# Recognizing a helical surface of FliT

A helical surface poses a particular problem for an antibody. Most of its backbone hydrogen bonds are already satisfied, so recognition depends largely on side chains, and here these mix nonpolar groups with acids, bases and histidines. A binder must cover the former without leaving the latter stripped of water and short of partners.

The target is the flagellar protein FliT from Paraburkholderia piptadeniae: MTIEALTRVVQLTHEIHDAVRQRDWLRAEMLVSERSPLLMSLTREQSPHALVMIREIQTLDEQISEAARVGLDTLTQENAKARQRIQSVRQYHAVGML

The starting binder is an antibody Fv: VH: QVQLQQSDAELVKPGASVKISCKASGYTFTDYAMHWAKQKPEQGLEWIGYIFPSDGNTKYNEKFKGKATLTADKSSSTAYMQLNSLTSEDSAVYFCKRYGFDHWGQGTTLTVSS VL: DIQMTQSPASLSVSVGETVTITCRASENINDLLAWYQQKQGKSPQLLVYAADYLEDGVPSRFSGSGSGTQYSLKINSLQSEDFGSYYCQHLSFVGPTFGGGTRLEIK

Residues are numbered sequentially along each chain, not by an antibody convention, and those without a heavy-chain or light-chain label belong to the target. Every structure described, and every gain, loss or absence of change in binding, is a computational estimate rather than a measurement. Each mutant is made from the current lead, the best design so far, and compared with it.

## The light-chain edge

Asparagine in place of light-chain Tyr53 is predicted to improve binding. Neither residue makes a steady contact with FliT from this position in CDR-L2, and the differences appear across the interface. The backbone of heavy-chain Asp31 gains a hydrogen bond to Thr7, heavy-chain Tyr32 reaches His49, heavy-chain Phe52 trades Gln11 for Arg8, and heavy-chain Tyr99 leaves Thr7. The antibody may settle a little differently, though the contacts do not show why. This mutant becomes the current lead.

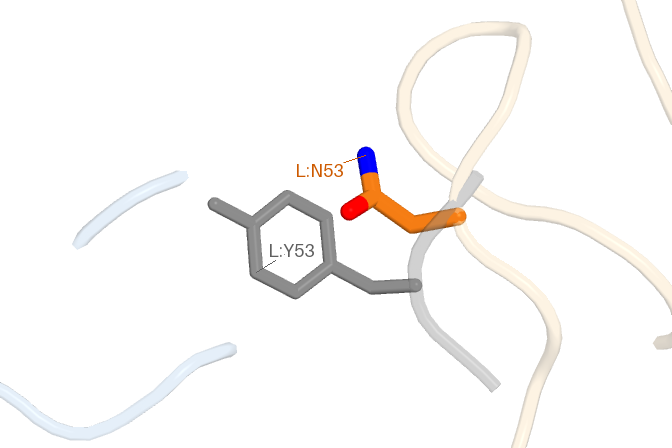
Asparagine in place of light-chain Tyr53, with the old side chain gray and the new one orange; target residues, blue in these close-ups, are too distant to be drawn here. Here and below, any dashes link polar atoms that lie close in one sampled model; the description keeps to bonds found in a majority of the models.

## The third loops of both chains

With glycine in place of light-chain Val94, predicted affinity decreases sharply. The valine, in CDR-L3, rests against His14, whereas the mutant yields no reliable model of the complex. Glycine removes the nonpolar surface that meets the histidine ring and also loosens the backbone, and either effect could be responsible. Valine stays.

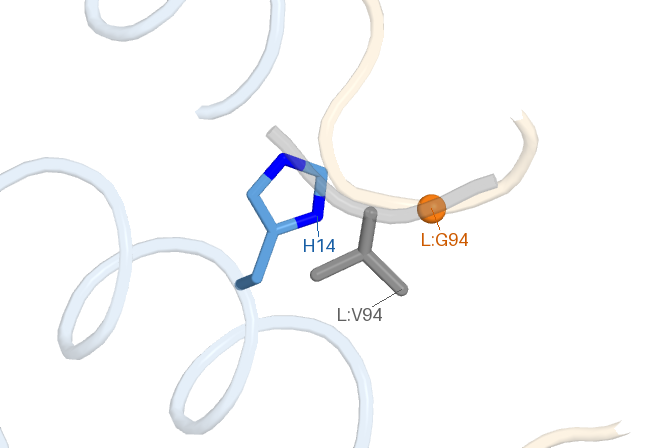
Glycine in place of light-chain Val94, shown with target His14.

Valine in place of heavy-chain Tyr99 is strongly disfavored by the calculation. This CDR-H3 tyrosine lies against Met53 and hydrogen-bonds to Glu56, while its backbone bonds to His49. With valine, the antibody cannot be placed with confidence. A short, branched side chain probably cannot span the nonpolar and acidic parts of this patch as a ring tipped with a hydroxyl can. The lead is unchanged.

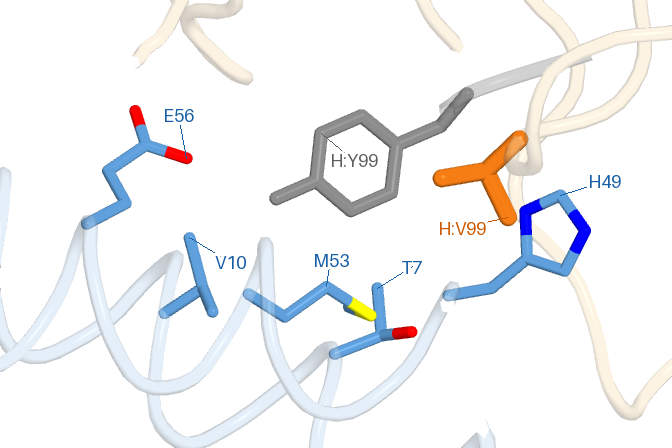
Valine in place of heavy-chain Tyr99, shown with target Thr7, Val10, His49, Met53 and Glu56.

Methionine in place of light-chain Phe93 increases predicted affinity. Both side chains sit against Thr7, Val10 and Gln11, and both allow a backbone hydrogen bond to Glu56. The additions lie elsewhere: heavy-chain Tyr32 now touches Met53, and heavy-chain Arg98 and Asp102 form hydrogen bonds to His49. A flexible methionine may fill the same space more easily than a rigid ring, letting the heavy chain fit more closely. The mutation is carried forward.

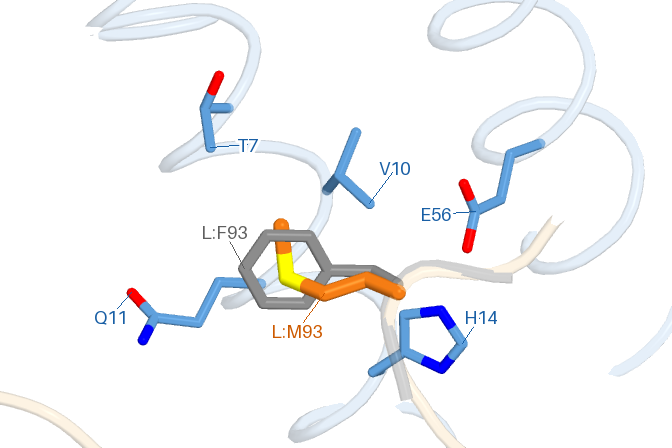
Methionine in place of light-chain Phe93, shown with target Thr7, Val10, Gln11, His14 and Glu56.

Isoleucine in place of light-chain Met93 is predicted to impair binding severely. No trustworthy arrangement emerges to replace the methionine's packing and backbone hydrogen bond. All three residues tried here are hydrophobic, so shape is the likelier explanation. Only isoleucine branches at the β-carbon, which may crowd the backbone that bonds to Glu56, and it also has the shortest reach. Methionine is retained.

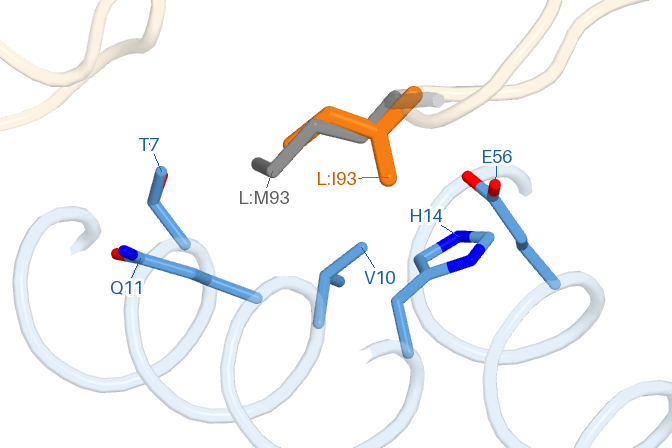
Isoleucine in place of light-chain Met93, shown with target Thr7, Val10, Gln11, His14 and Glu56.

The calculation favors proline in place of heavy-chain Gly100. Glycine has no lasting contact with the target, but the proline ring lies against His49. Next door, heavy-chain Tyr99 adds packing against Glu56, and farther away heavy-chain Lys59 gains a salt bridge to Glu15. Proline plausibly supplies nonpolar surface while stiffening CDR-H3 in a suitable shape. This mutant is now the current lead.

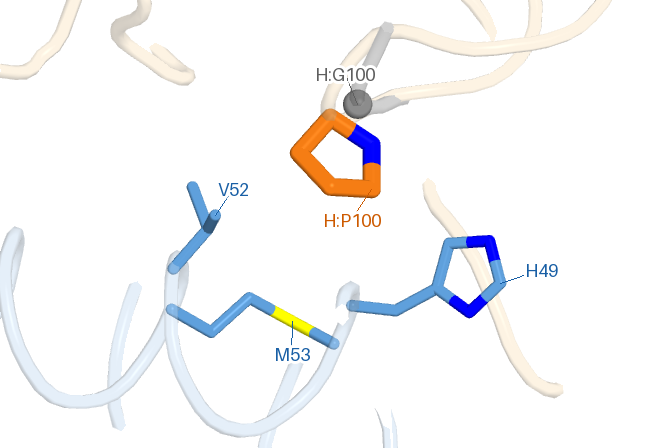
Proline in place of heavy-chain Gly100, shown with target His49, Val52 and Met53.

## CDR-H2 and CDR-H3

Isoleucine in place of heavy-chain Asn57 leaves predicted affinity essentially unchanged. The asparagine, in CDR-H2, only grazes Arg8 and Gln11, while isoleucine packs against Gln11. Nonpolar contact with so polar a partner appears to offer little, and the mutation is not adopted.

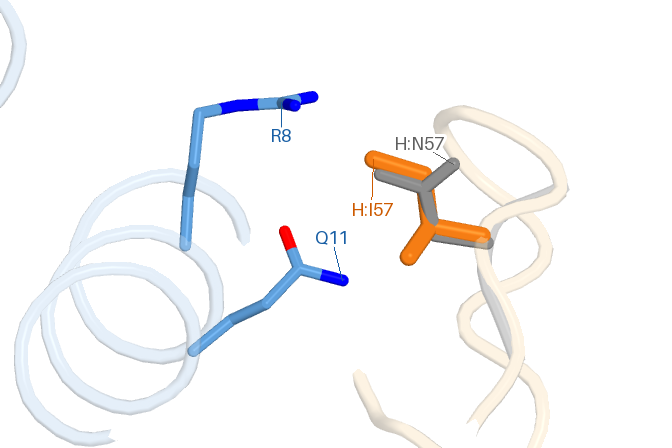
Isoleucine in place of heavy-chain Asn57, shown with target Arg8 and Gln11.

Glutamate in place of heavy-chain Tyr99 causes a large decrease in predicted affinity. The tyrosine's contacts with Met53 and Glu56 vanish, and glutamate merely brushes Ile3. Heavy-chain Asp31 loses Ile3 and Thr7, heavy-chain Tyr32 loses Met53, and light-chain Met93 meets Met53 instead, all suggesting a shifted antibody. A carboxylate would be repelled by Glu56, but uncharged valine also fares badly, so the shared cause is probably loss of the ring and its hydroxyl. Tyrosine stays.

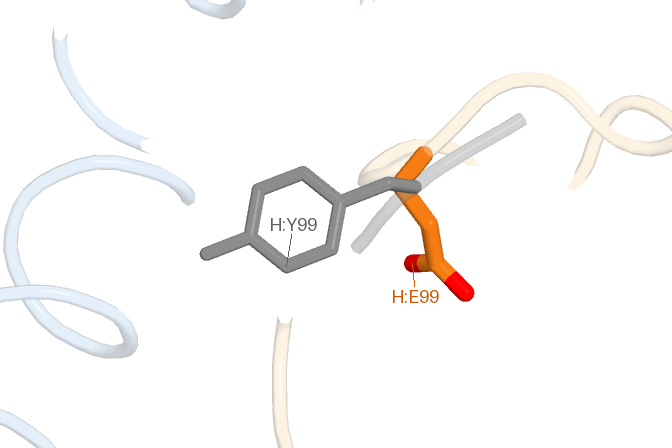
Glutamate in place of heavy-chain Tyr99, with the old binder laid onto the new pose and no target residue near enough to draw.

Lysine in place of heavy-chain Phe101 is heavily disfavored by the calculation. The phenylalanine covers Pro48, His49 and Val52, and the mutant gives no dependable model of the bound state. Lysine lacks a broad, flat face, and its charge would probably be costly to bury against this largely nonpolar patch. The lead keeps phenylalanine.

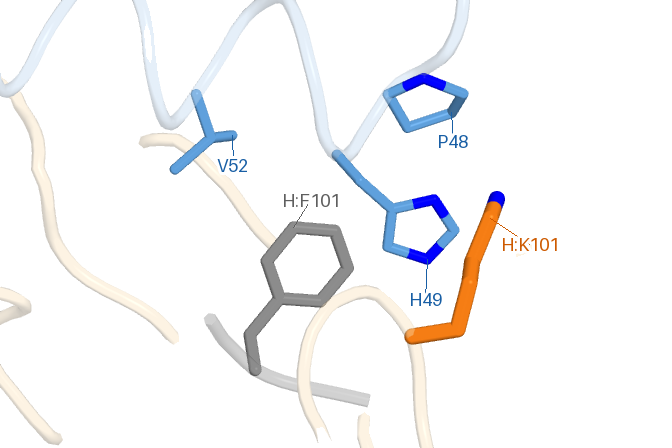
Lysine in place of heavy-chain Phe101, with the mutant laid onto the earlier design's pose beside target Pro48, His49 and Val52.

Tryptophan in place of heavy-chain Tyr50 is predicted to impair binding. A hydrogen bond to Gln11 gives way to simple packing against it, and the salt bridge from heavy-chain Lys59 to Glu15 is lost. The larger ring may disturb the polar contacts around this part of CDR-H2. The mutation is set aside.

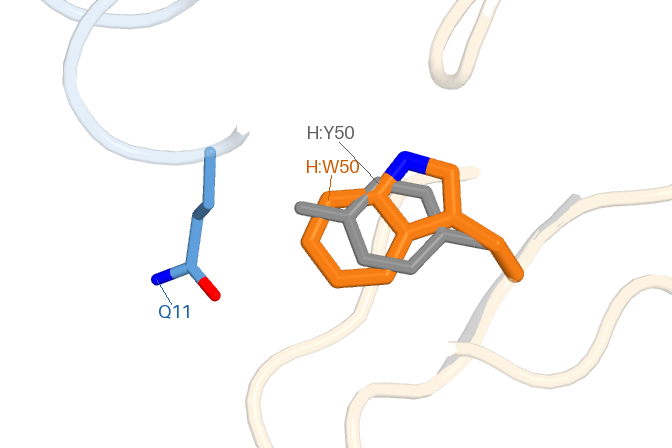
Tryptophan in place of heavy-chain Tyr50, shown with target Gln11.

Threonine in place of heavy-chain Ser54 is neutral in the calculation. Each residue touches Glu4 and hydrogen-bonds to it. The hydroxyl is preserved and the extra methyl group seems to fit without contributing, so serine remains.

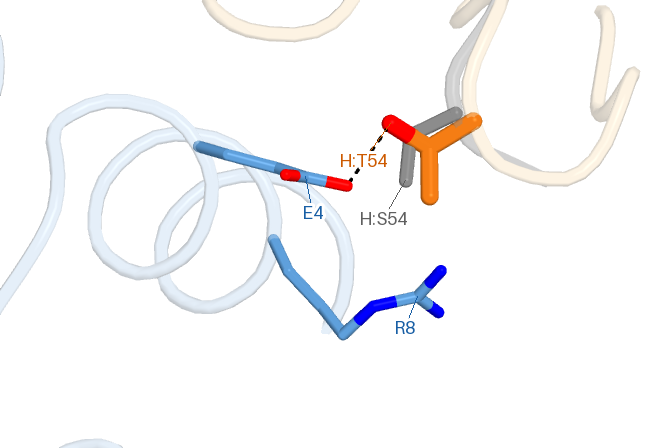
Threonine in place of heavy-chain Ser54, shown with target Glu4 and Arg8.

Predicted affinity also holds steady with leucine in place of heavy-chain Phe52. The phenylalanine lies against Thr7 and Arg8, whereas leucine meets Gln11. The hydrogen bonds from heavy-chain Tyr50 to Gln11 and from heavy-chain Ser54 to Glu4 both disappear. Neither bond therefore seems indispensable, which suggests that the penalty for tryptophan at heavy-chain position 50 involves more than a missing hydrogen bond. The lead is unchanged.

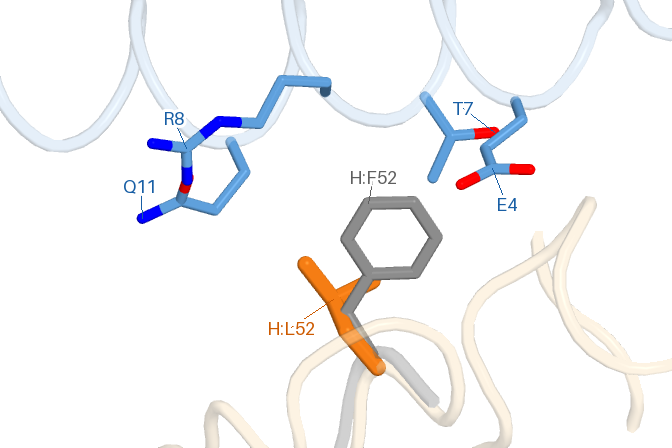
Leucine in place of heavy-chain Phe52, shown with target Glu4, Thr7, Arg8 and Gln11.

## The first loops and CDR-H2

Arginine in place of heavy-chain Tyr32 has no appreciable effect on predicted binding. The CDR-H1 tyrosine touches Ile3, His49 and Met53, of which arginine keeps only Ile3. Heavy-chain Arg98 and Pro100 also lose His49, and heavy-chain Phe101 loses Pro48. In exchange, light-chain Tyr49 packs against His49 and Val52, and light-chain Glu55 hydrogen-bonds to His49. The light chain apparently compensates for what the heavy chain gives up. Tyrosine is retained.

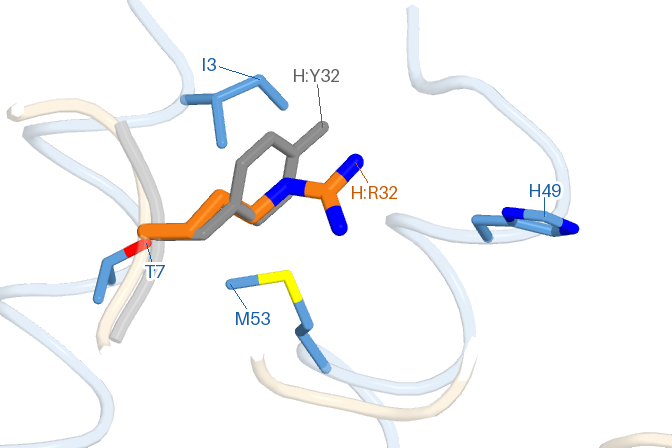
Arginine in place of heavy-chain Tyr32, shown with target Ile3, Thr7, His49 and Met53.

Glutamate in place of light-chain Asp31 is neither favored nor disfavored by the calculation. Both acids form a salt bridge from CDR-L1 to Arg55, whose long, flexible side chain can presumably adjust to the extra methylene group. The lead keeps aspartate.

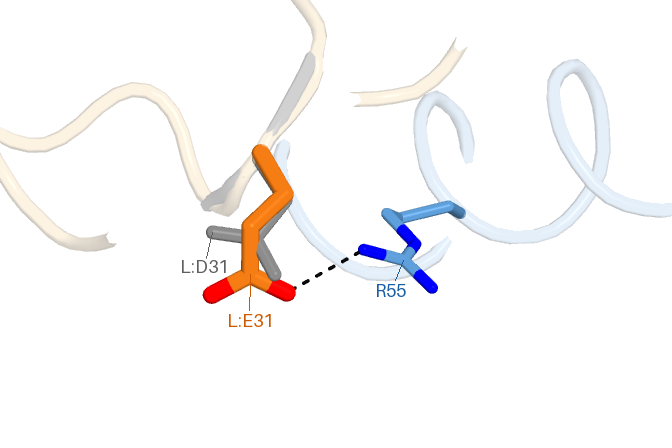
Glutamate in place of light-chain Asp31, shown with target Arg55.

With serine in place of heavy-chain Thr30, predicted affinity stays about the same. Either residue makes only glancing contact with Glu4, so the methyl group probably has little to do at the interface. The mutation is not carried forward.

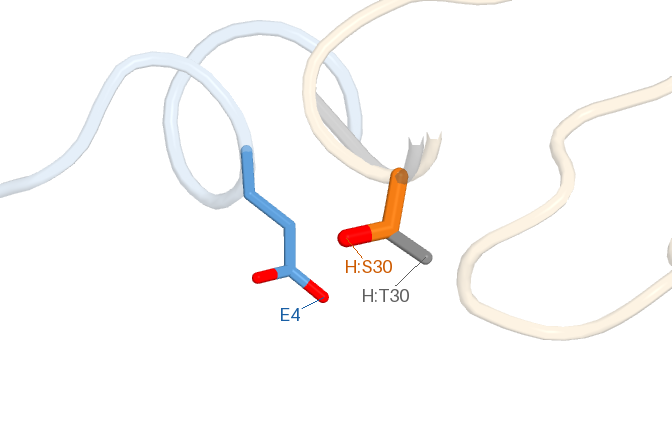
Serine in place of heavy-chain Thr30, shown with target Glu4.

Proline in place of heavy-chain Asp55 decreases predicted affinity. The aspartate forms a salt bridge with Arg8, while proline has no steady partner. Heavy-chain Ser54 also loses contact with Glu4, and heavy-chain Tyr50 loses its hydrogen bond to Gln11. Because the leucine mutant tolerates losing both hydrogen bonds, the missing charge pair or a distorted CDR-H2 backbone is the likelier cause, though this mutant cannot separate the two. Aspartate stays.

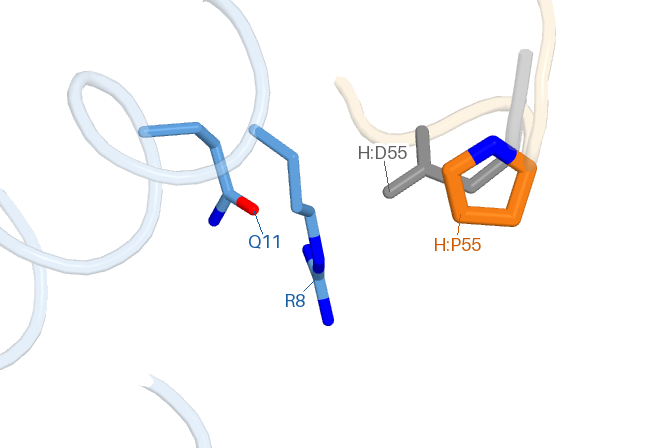
Proline in place of heavy-chain Asp55, shown with target Arg8 and Gln11.

## The interface as a whole

The best design combines asparagine in place of light-chain Tyr53, methionine in place of light-chain Phe93 and proline in place of heavy-chain Gly100. Its interface is modelled with confidence, and the calculation favors it by a wide margin over the starting antibody.

Its sequences are: VH: QVQLQQSDAELVKPGASVKISCKASGYTFTDYAMHWAKQKPEQGLEWIGYIFPSDGNTKYNEKFKGKATLTADKSSSTAYMQLNSLTSEDSAVYFCKRYPFDHWGQGTTLTVSS VL: DIQMTQSPASLSVSVGETVTITCRASENINDLLAWYQQKQGKSPQLLVYAADNLEDGVPSRFSGSGSGTQYSLKINSLQSEDFGSYYCQHLSMVGPTFGGGTRLEIK

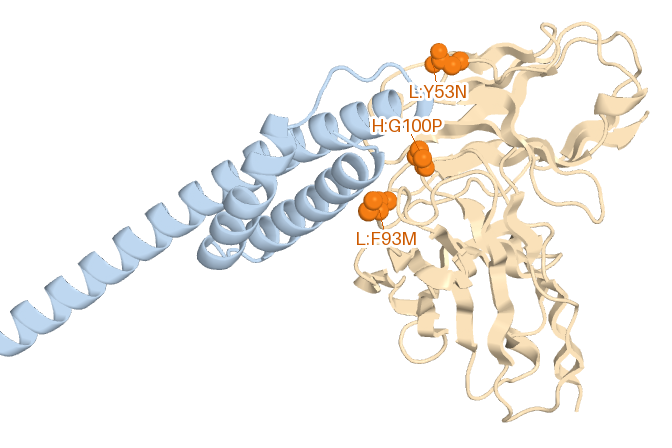
The whole final complex, with the target pale blue, the binder pale orange and the side chains that differ from the start as orange spheres.

The predictions favor an interface carried by the two third loops. In the heavy chain, they call for tyrosine at 99 to span Met53 and Glu56, proline at 100 against His49, and phenylalanine at 101 over Pro48, His49 and Val52. In the light chain, they favor a long, flexible, nonpolar side chain at 93, against Thr7, Val10 and Gln11, and valine at 94 against His14. Away from direct contact, asparagine is preferred to tyrosine at light-chain 53.

Around this core, the favored design pairs heavy-chain Asp55 with Arg8, heavy-chain Lys59 with Glu15 and Asp18, and an acid at light-chain 31 with Arg55. Heavy-chain positions 30, 32, 52, 54 and 57 each accept the substitution tried, without predicted gain. The calculations argue against shrinking or charging the CDR-H3 aromatics, β-branching at light-chain 93, glycine at light-chain 94, a bulkier ring at heavy-chain 50 and proline at heavy-chain 55.